# Editing a nanobody against an Ascarididae MSP domain

The surface this nanobody covers, on an MSP domain-containing protein from Ascarididae, consists of several strands and a short loop, with hydrophobic side chains lying among polar and charged ones. Nothing here has been measured: both the structures and the effects on binding are a model's predictions.

Target sequence: MPAAGGVSTHTLSNPSGVRLAFKVKSTNNNEYRLRPVYGFVEATGNSPLEITRSAGPPKNDKLVIQFKEAAADASDAAPLFKEGALLGELTLPLNAA

Starting nanobody: QVQLVESGGGLVQAGGSLRLSCAASGSISSLNVMGWYRQAPGKQRELVAAILTERGPNYADSVKGRFTISRDNAKNTVYLQMNSLKPGDTAVYYCNLRAIGIPPGGDYWGQGTQVTVSS

The two are predicted to dock like this:
Amino acid sequence: MPAAGGVSTHTLSNPSGVRLAFKVKSTNNNEYRLRPVYGFVEATGNSPLEITRSAGPPKNDKLVIQFKEAAADASDAAPLFKEGALLGELTLPLNAA
Amino acid sequence: QVQLVESGGGLVQAGGSLRLSCAASGSISSLNVMGWYRQAPGKQRELVAAILTERGPNYADSVKGRFTISRDNAKNTVYLQMNSLKPGDTAVYYCNLRAIGIPPGGDYWGQGTQVTVSS
């Protein structure tokens, strides 16, 4: 991510045969905006993720993505993350230079 | 860096069984799909079985009911129990690991293990 700010588009990849729900957060919500924050990624599918950073000093922030299994008929991901165990969680670097 | 090491291949008569193992080592993502692909001479590499969670293995139609995939997450090891083997199962079997997440998610392959089913 550029330190001057900007928008980047990334692809969340689900190579599994299981439909997943996801929730995305950053360690620096003051300088990063994530779109979408909640969503689904179909089995063997991909989902776009847009990350917008405000201009600011270079920092070493992190992106955190939480996952749950999703029923085929689930229409809203956000309630799934209110309670219950996560399937897993990933932490990825957000490096601004 | 992830390394995948397969074992358990060999020559077996039709109707027989083999059990393949694949151990992953290195910097392994905590959320990953492990699986088995196979490639016979002159054919494209094809999915055999993949597993994310113990509830959700998936199989190629040609092996359903005969092959069972399982994994031991503590050892980062995946297994393929192959029963009722047929000559058409003859191929090099490759272990695969793919991370769920934002790229590079990693797409790692083993060197392969030969399975030959005679008669």

Numbering runs sequentially along each chain, without an antibody scheme. Each variant is compared with its parent, the best design so far.

## N58K

What does lysine do in place of this CDR2 asparagine? N58K is predicted to be harmless but no help, and the parent stays. Asparagine only grazes target G17, while lysine rests against it. Binder L31 meanwhile loses target L90, so the changes may offset each other.

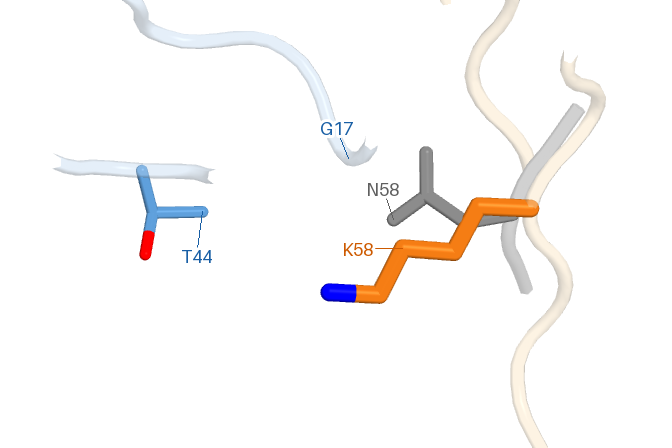
N58K near target G17 and T44, with the old side chain gray, the new one orange and target residues blue. These views use one predicted model apiece and draw its polar contacts as dashes; the description keeps to bonds found in a majority of the models.

## I102V

Does one carbon matter at this CDR3 position? I102V is computed to be unfavorable and is dropped. Isoleucine lies among target H10, L12, L49, I65 and L92, a mostly hydrophobic cluster, whereas valine reaches only H10 and L92. Binder T53 also loses its hydrogen bond to target E69, so the cost may not come from packing alone.

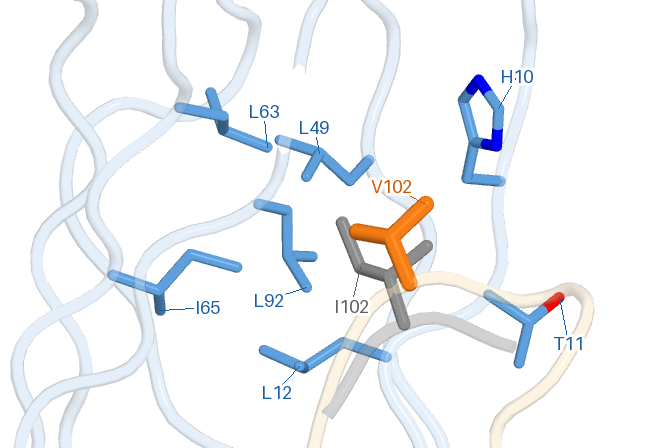
I102V among target H10, L12, L49, I65 and L92.

## R55M

What happens when methionine replaces arginine in CDR2? The variant is a poorer predicted binder, so arginine stays. Its salt bridge with target E69 gives way to simple packing against E69 and L87, and binder T53 loses its hydrogen bond to E69. A neutral side chain probably cannot replace these polar partners for the carboxylate.

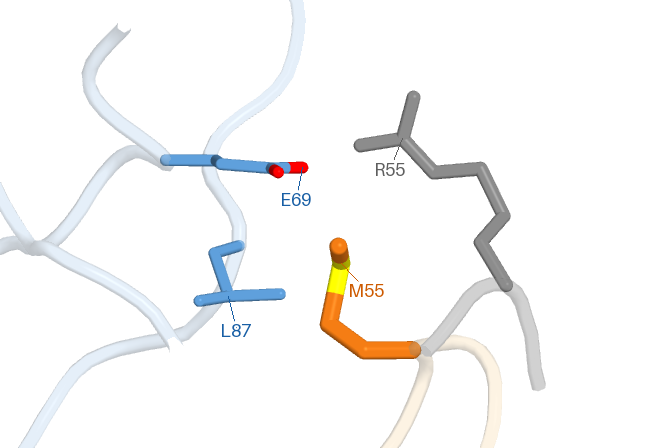
R55M beside target E69 and L87, with the old binder laid onto the new pose.

## P103D

How does CDR3 take an aspartate for its proline? P103D is predicted to be helpful and is carried forward. Proline hardly meets target T11. Aspartate lies against target H10, hydrogen-bonds to it and to the T11 backbone, and also pairs with T11 backbone to backbone. Unlike proline it has an amide hydrogen, which may help the loop join this strand.

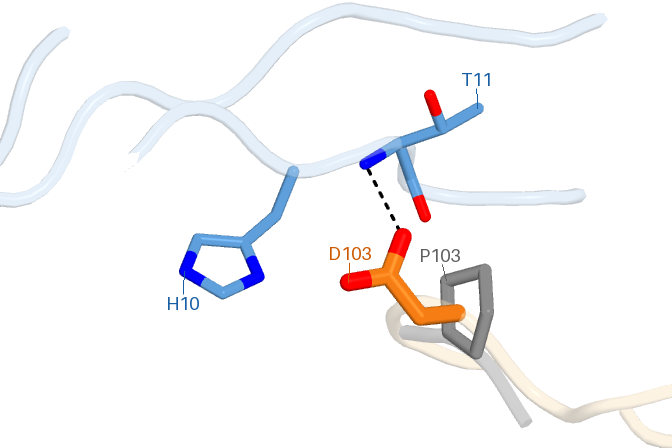
P103D beside target H10 and T11.

## I102Y

What about an aromatic ring at binder position 102? I102Y is predicted to be very harmful and is discarded. Tyrosine keeps target L92 but gives up H10, L12, L49 and I65. Binder L52 also loses target V18, and binder P104 loses target S13. The bulky, polar-tipped ring apparently cannot settle where isoleucine does.

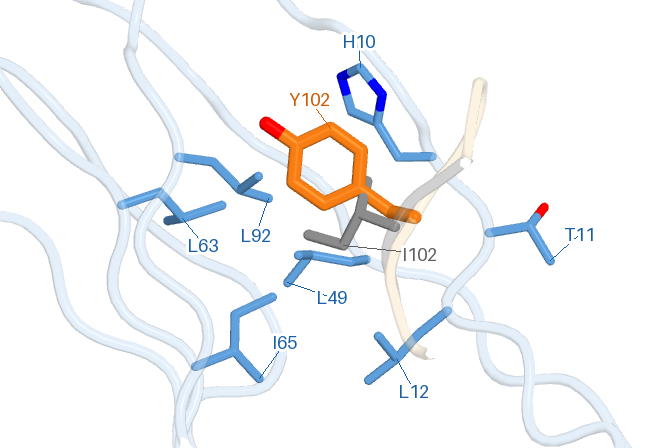
I102Y with target H10, L12, L49, I65 and L92.

## G101Y

And if tyrosine replaces the neighboring CDR3 glycine? G101Y is computed to be strongly unfavorable, so glycine remains. Its backbone hydrogen bond with target S13 disappears, and the ring meets target L92 instead. Binder D103 loses its backbone pairing with target T11, while binder L52 and I100 lose target S16 and P15, respectively.

Binder G56 and N58 gain contacts along target P15 to G17, without making up the difference. The ring seems to force a rearrangement of the interface.

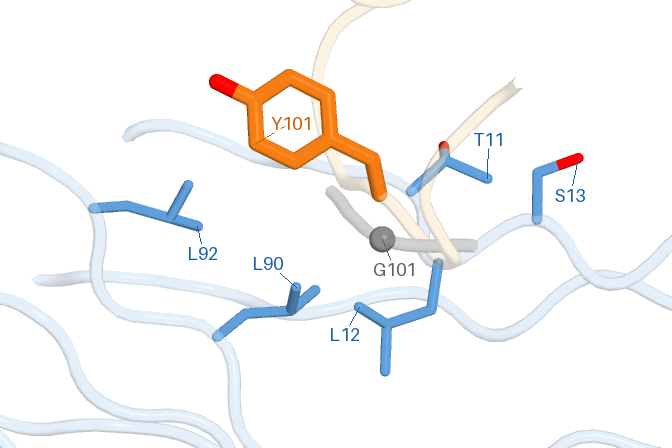
G101Y with target T11, L12, S13, L90 and L92.

## L52W

How does tryptophan compare with this CDR2 leucine? L52W is computed to be neutral, leaving the parent in place. Tryptophan keeps target S16 and V18 and adds L87. Gains elsewhere include a hydrogen bond from binder S30 to the target E89 backbone. However, binder V33 loses target P15 and S16, and binder I100 also loses P15, so gains and losses plausibly cancel.

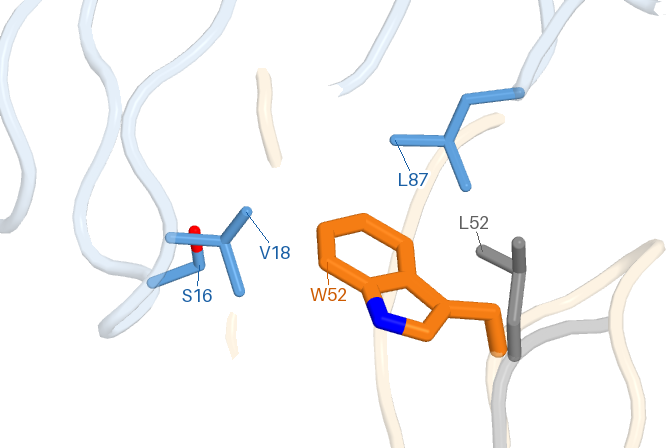
L52W near target S16, V18 and L87, with the old binder laid onto the new pose.

## L52F

What does phenylalanine do at the same position? L52F gives a better predicted binder, which becomes the parent. This ring also keeps target S16 and V18 and adds L87, but binder V33 holds its contacts, suggesting that it fits more easily than tryptophan. The gain comes despite losses in CDR3, where I100, I102 and P104 part from target L20, L49 and S13, respectively.

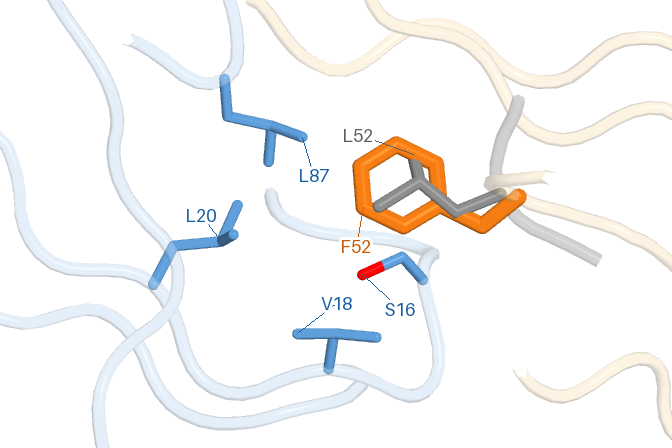
L52F with target S16, V18, L20 and L87.

## I100V

What comes of shortening the other CDR3 isoleucine? I100V is predicted to be harmless, though without benefit, and is not kept. Valine retains target P15 and F67 and picks up L20, while binder L31 loses target L90. Either branched side chain appears to suit this hydrophobic patch.

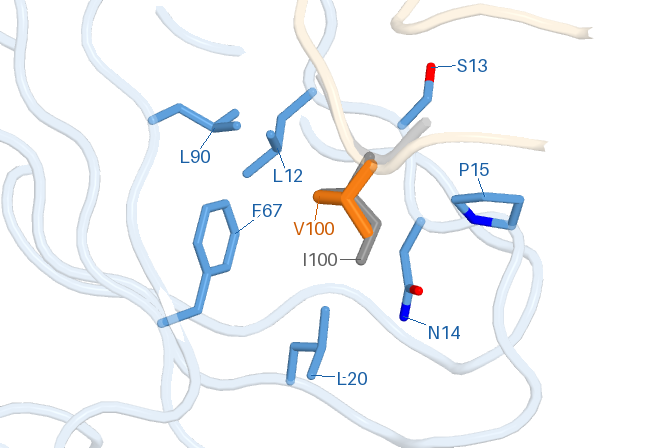
I100V with target P15, L20, F67 and L90.

## G56H

How does histidine fare in place of a CDR2 glycine? G56H is computed to be favorable and joins the parent. Glycine has no lasting contact with the target, whereas histidine sits against V18 and E69 and hydrogen-bonds to E69. Binder F52 gains target L20, although binder L31 loses target L90. Histidine probably helps by both covering surface and giving the carboxylate a polar partner.

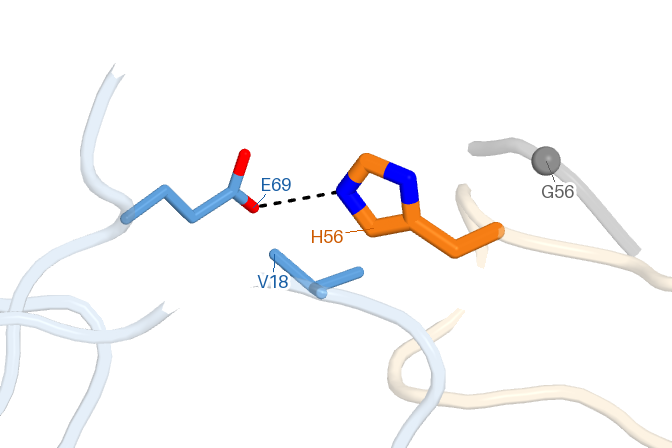
G56H beside target V18 and E69.

## G101I

What does a branched side chain do at binder position 101? G101I is predicted to be harmful and is set aside. Isoleucine preserves the backbone hydrogen bond with target S13 and adds nothing, so the contacts do not explain the result. Since tyrosine also fares poorly, the loop may need glycine's small size or backbone freedom.

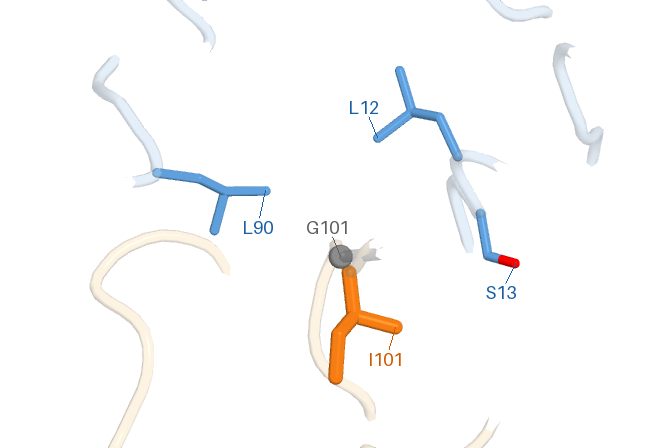
G101I near target L12, S13 and L90.

## F52Y

What difference does a hydroxyl make to the ring at binder position 52? F52Y yields a far poorer predicted binder, and phenylalanine stays. Tyrosine holds target S16, V18 and L87 but loses L20. Binder L31 trades target L87 for L90, and CDR3 regains target L49 and S13. These shifts hardly account for so large a drop; one possibility is the cost of burying a hydroxyl among hydrophobic groups.

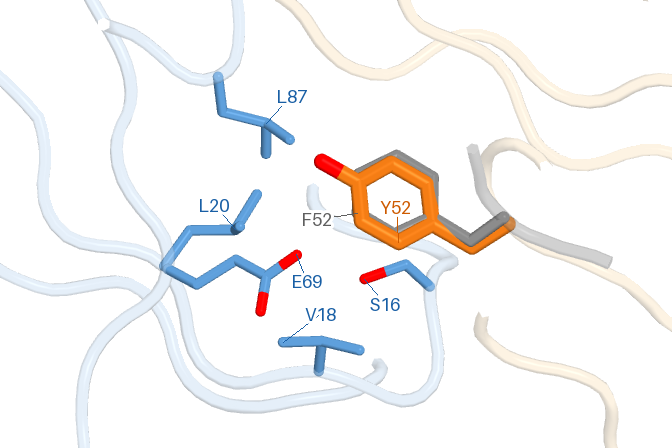
F52Y with target S16, V18, L20, E69 and L87.

## L31P

How does CDR1 respond to proline in place of leucine? L31P is computed to be highly unfavorable and goes no further. Leucine rests on target F67, L87 and G88, and proline misses L87. Shorter reach is a likely cause, though proline's rigid backbone could contribute.

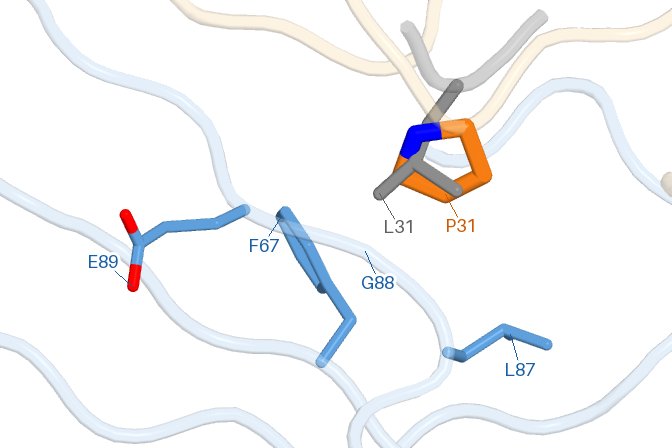
L31P with target F67, L87, G88 and E89.

## I102V on the current parent

What does valine at 102 do now that the binder carries D103, F52 and H56? This time I102V is predicted to be harmless, with no gain, so isoleucine stays. Valine again keeps target H10 and L92 while losing L12 and I65. Here the parent already lacks the contact with target L49, and no hydrogen bond is lost elsewhere, which may explain the milder result. An edit's effect can depend on its background.

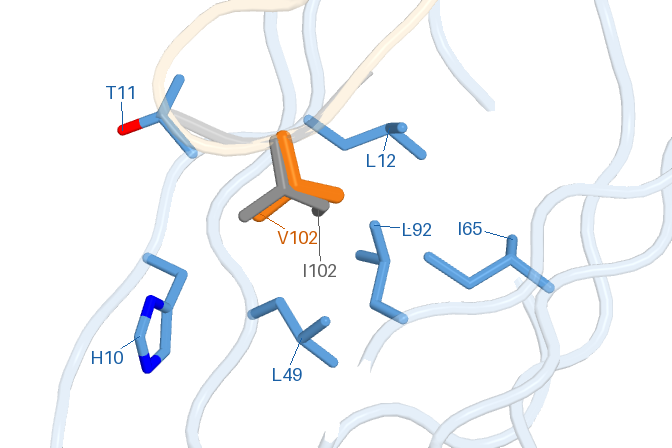
I102V with target H10, T11, L12, L49, I65 and L92.

## L31A

What about alanine at position 31 in CDR1? L31A is predicted to be very harmful, and leucine is retained. Alanine only brushes target F67 and loses L87 and G88, although binder T53 picks up L87. Alanine lacks proline's backbone constraint, so lost hydrophobic packing is the simplest reading of both variants.

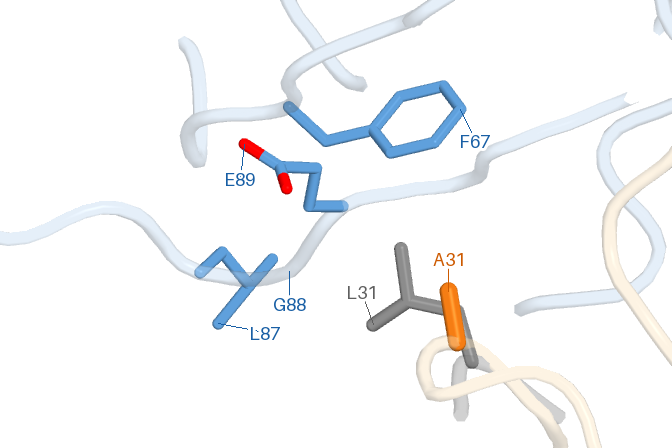
L31A with target F67, L87, G88 and E89.

## D103Q

Does it matter if this CDR3 aspartate becomes a neutral glutamine? D103Q is computed to make little difference, and the parent stands. Glutamine gives up target H10 and the extra hydrogen bond to the T11 backbone, but lies against T11 and S13 and hydrogen-bonds to target N46. Backbone pairing with T11 survives, suggesting that it matters more than the negative charge.

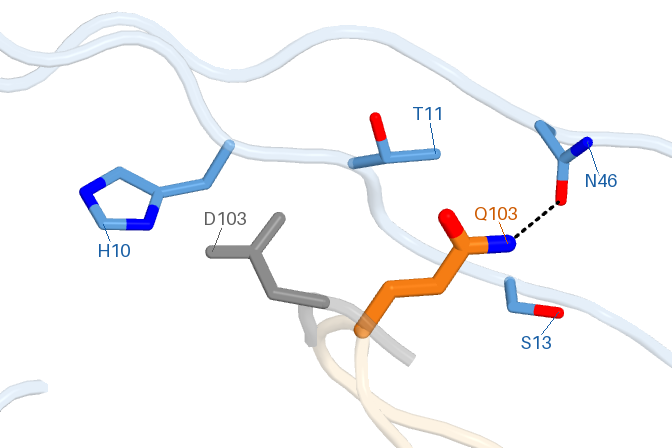
D103Q with target H10, T11, S13 and N46.

## L52F, G56H and P103D together

The best design carries these three edits and is a far better predicted binder than the start, with a confidently modelled interface.

Final nanobody: QVQLVESGGGLVQAGGSLRLSCAASGSISSLNVMGWYRQAPGKQRELVAAIFTERHPNYADSVKGRFTISRDNAKNTVYLQMNSLKPGDTAVYYCNLRAIGIDPGGDYWGQGTQVTVSS

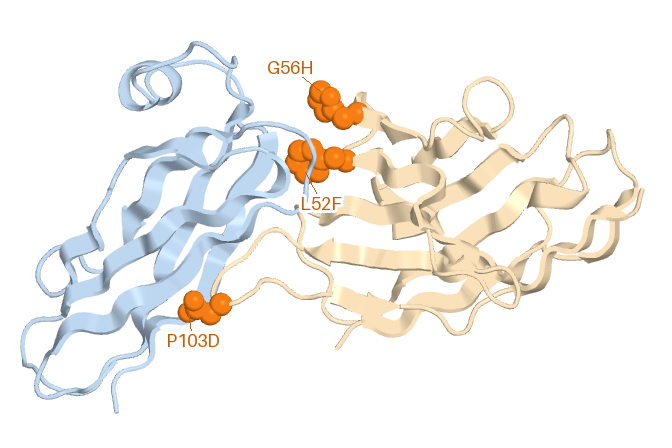
The final complex, with the target pale blue, the binder pale orange and the side chains that differ from the start as orange spheres.

What, then, does this target want from a binder? In CDR3, the predictions favor backbone pairing with target T11 and S13, through glycine at 101 and aspartate or glutamine at 103. Positions 100 and 102 suit branched hydrophobic side chains: isoleucine or valine at 100, and preferably isoleucine at 102, where tolerance of valine depends on the background.

In CDR1, they favor leucine at 31 against target F67, L87 and G88. In CDR2, they favor phenylalanine at 52 across target V18, L20 and L87, with arginine at 55 and histidine at 56 as polar partners for target E69. They argue against proline or alanine at binder position 31, tyrosine at 52 or 102, methionine at 55, bulky side chains at 101 and proline at 103.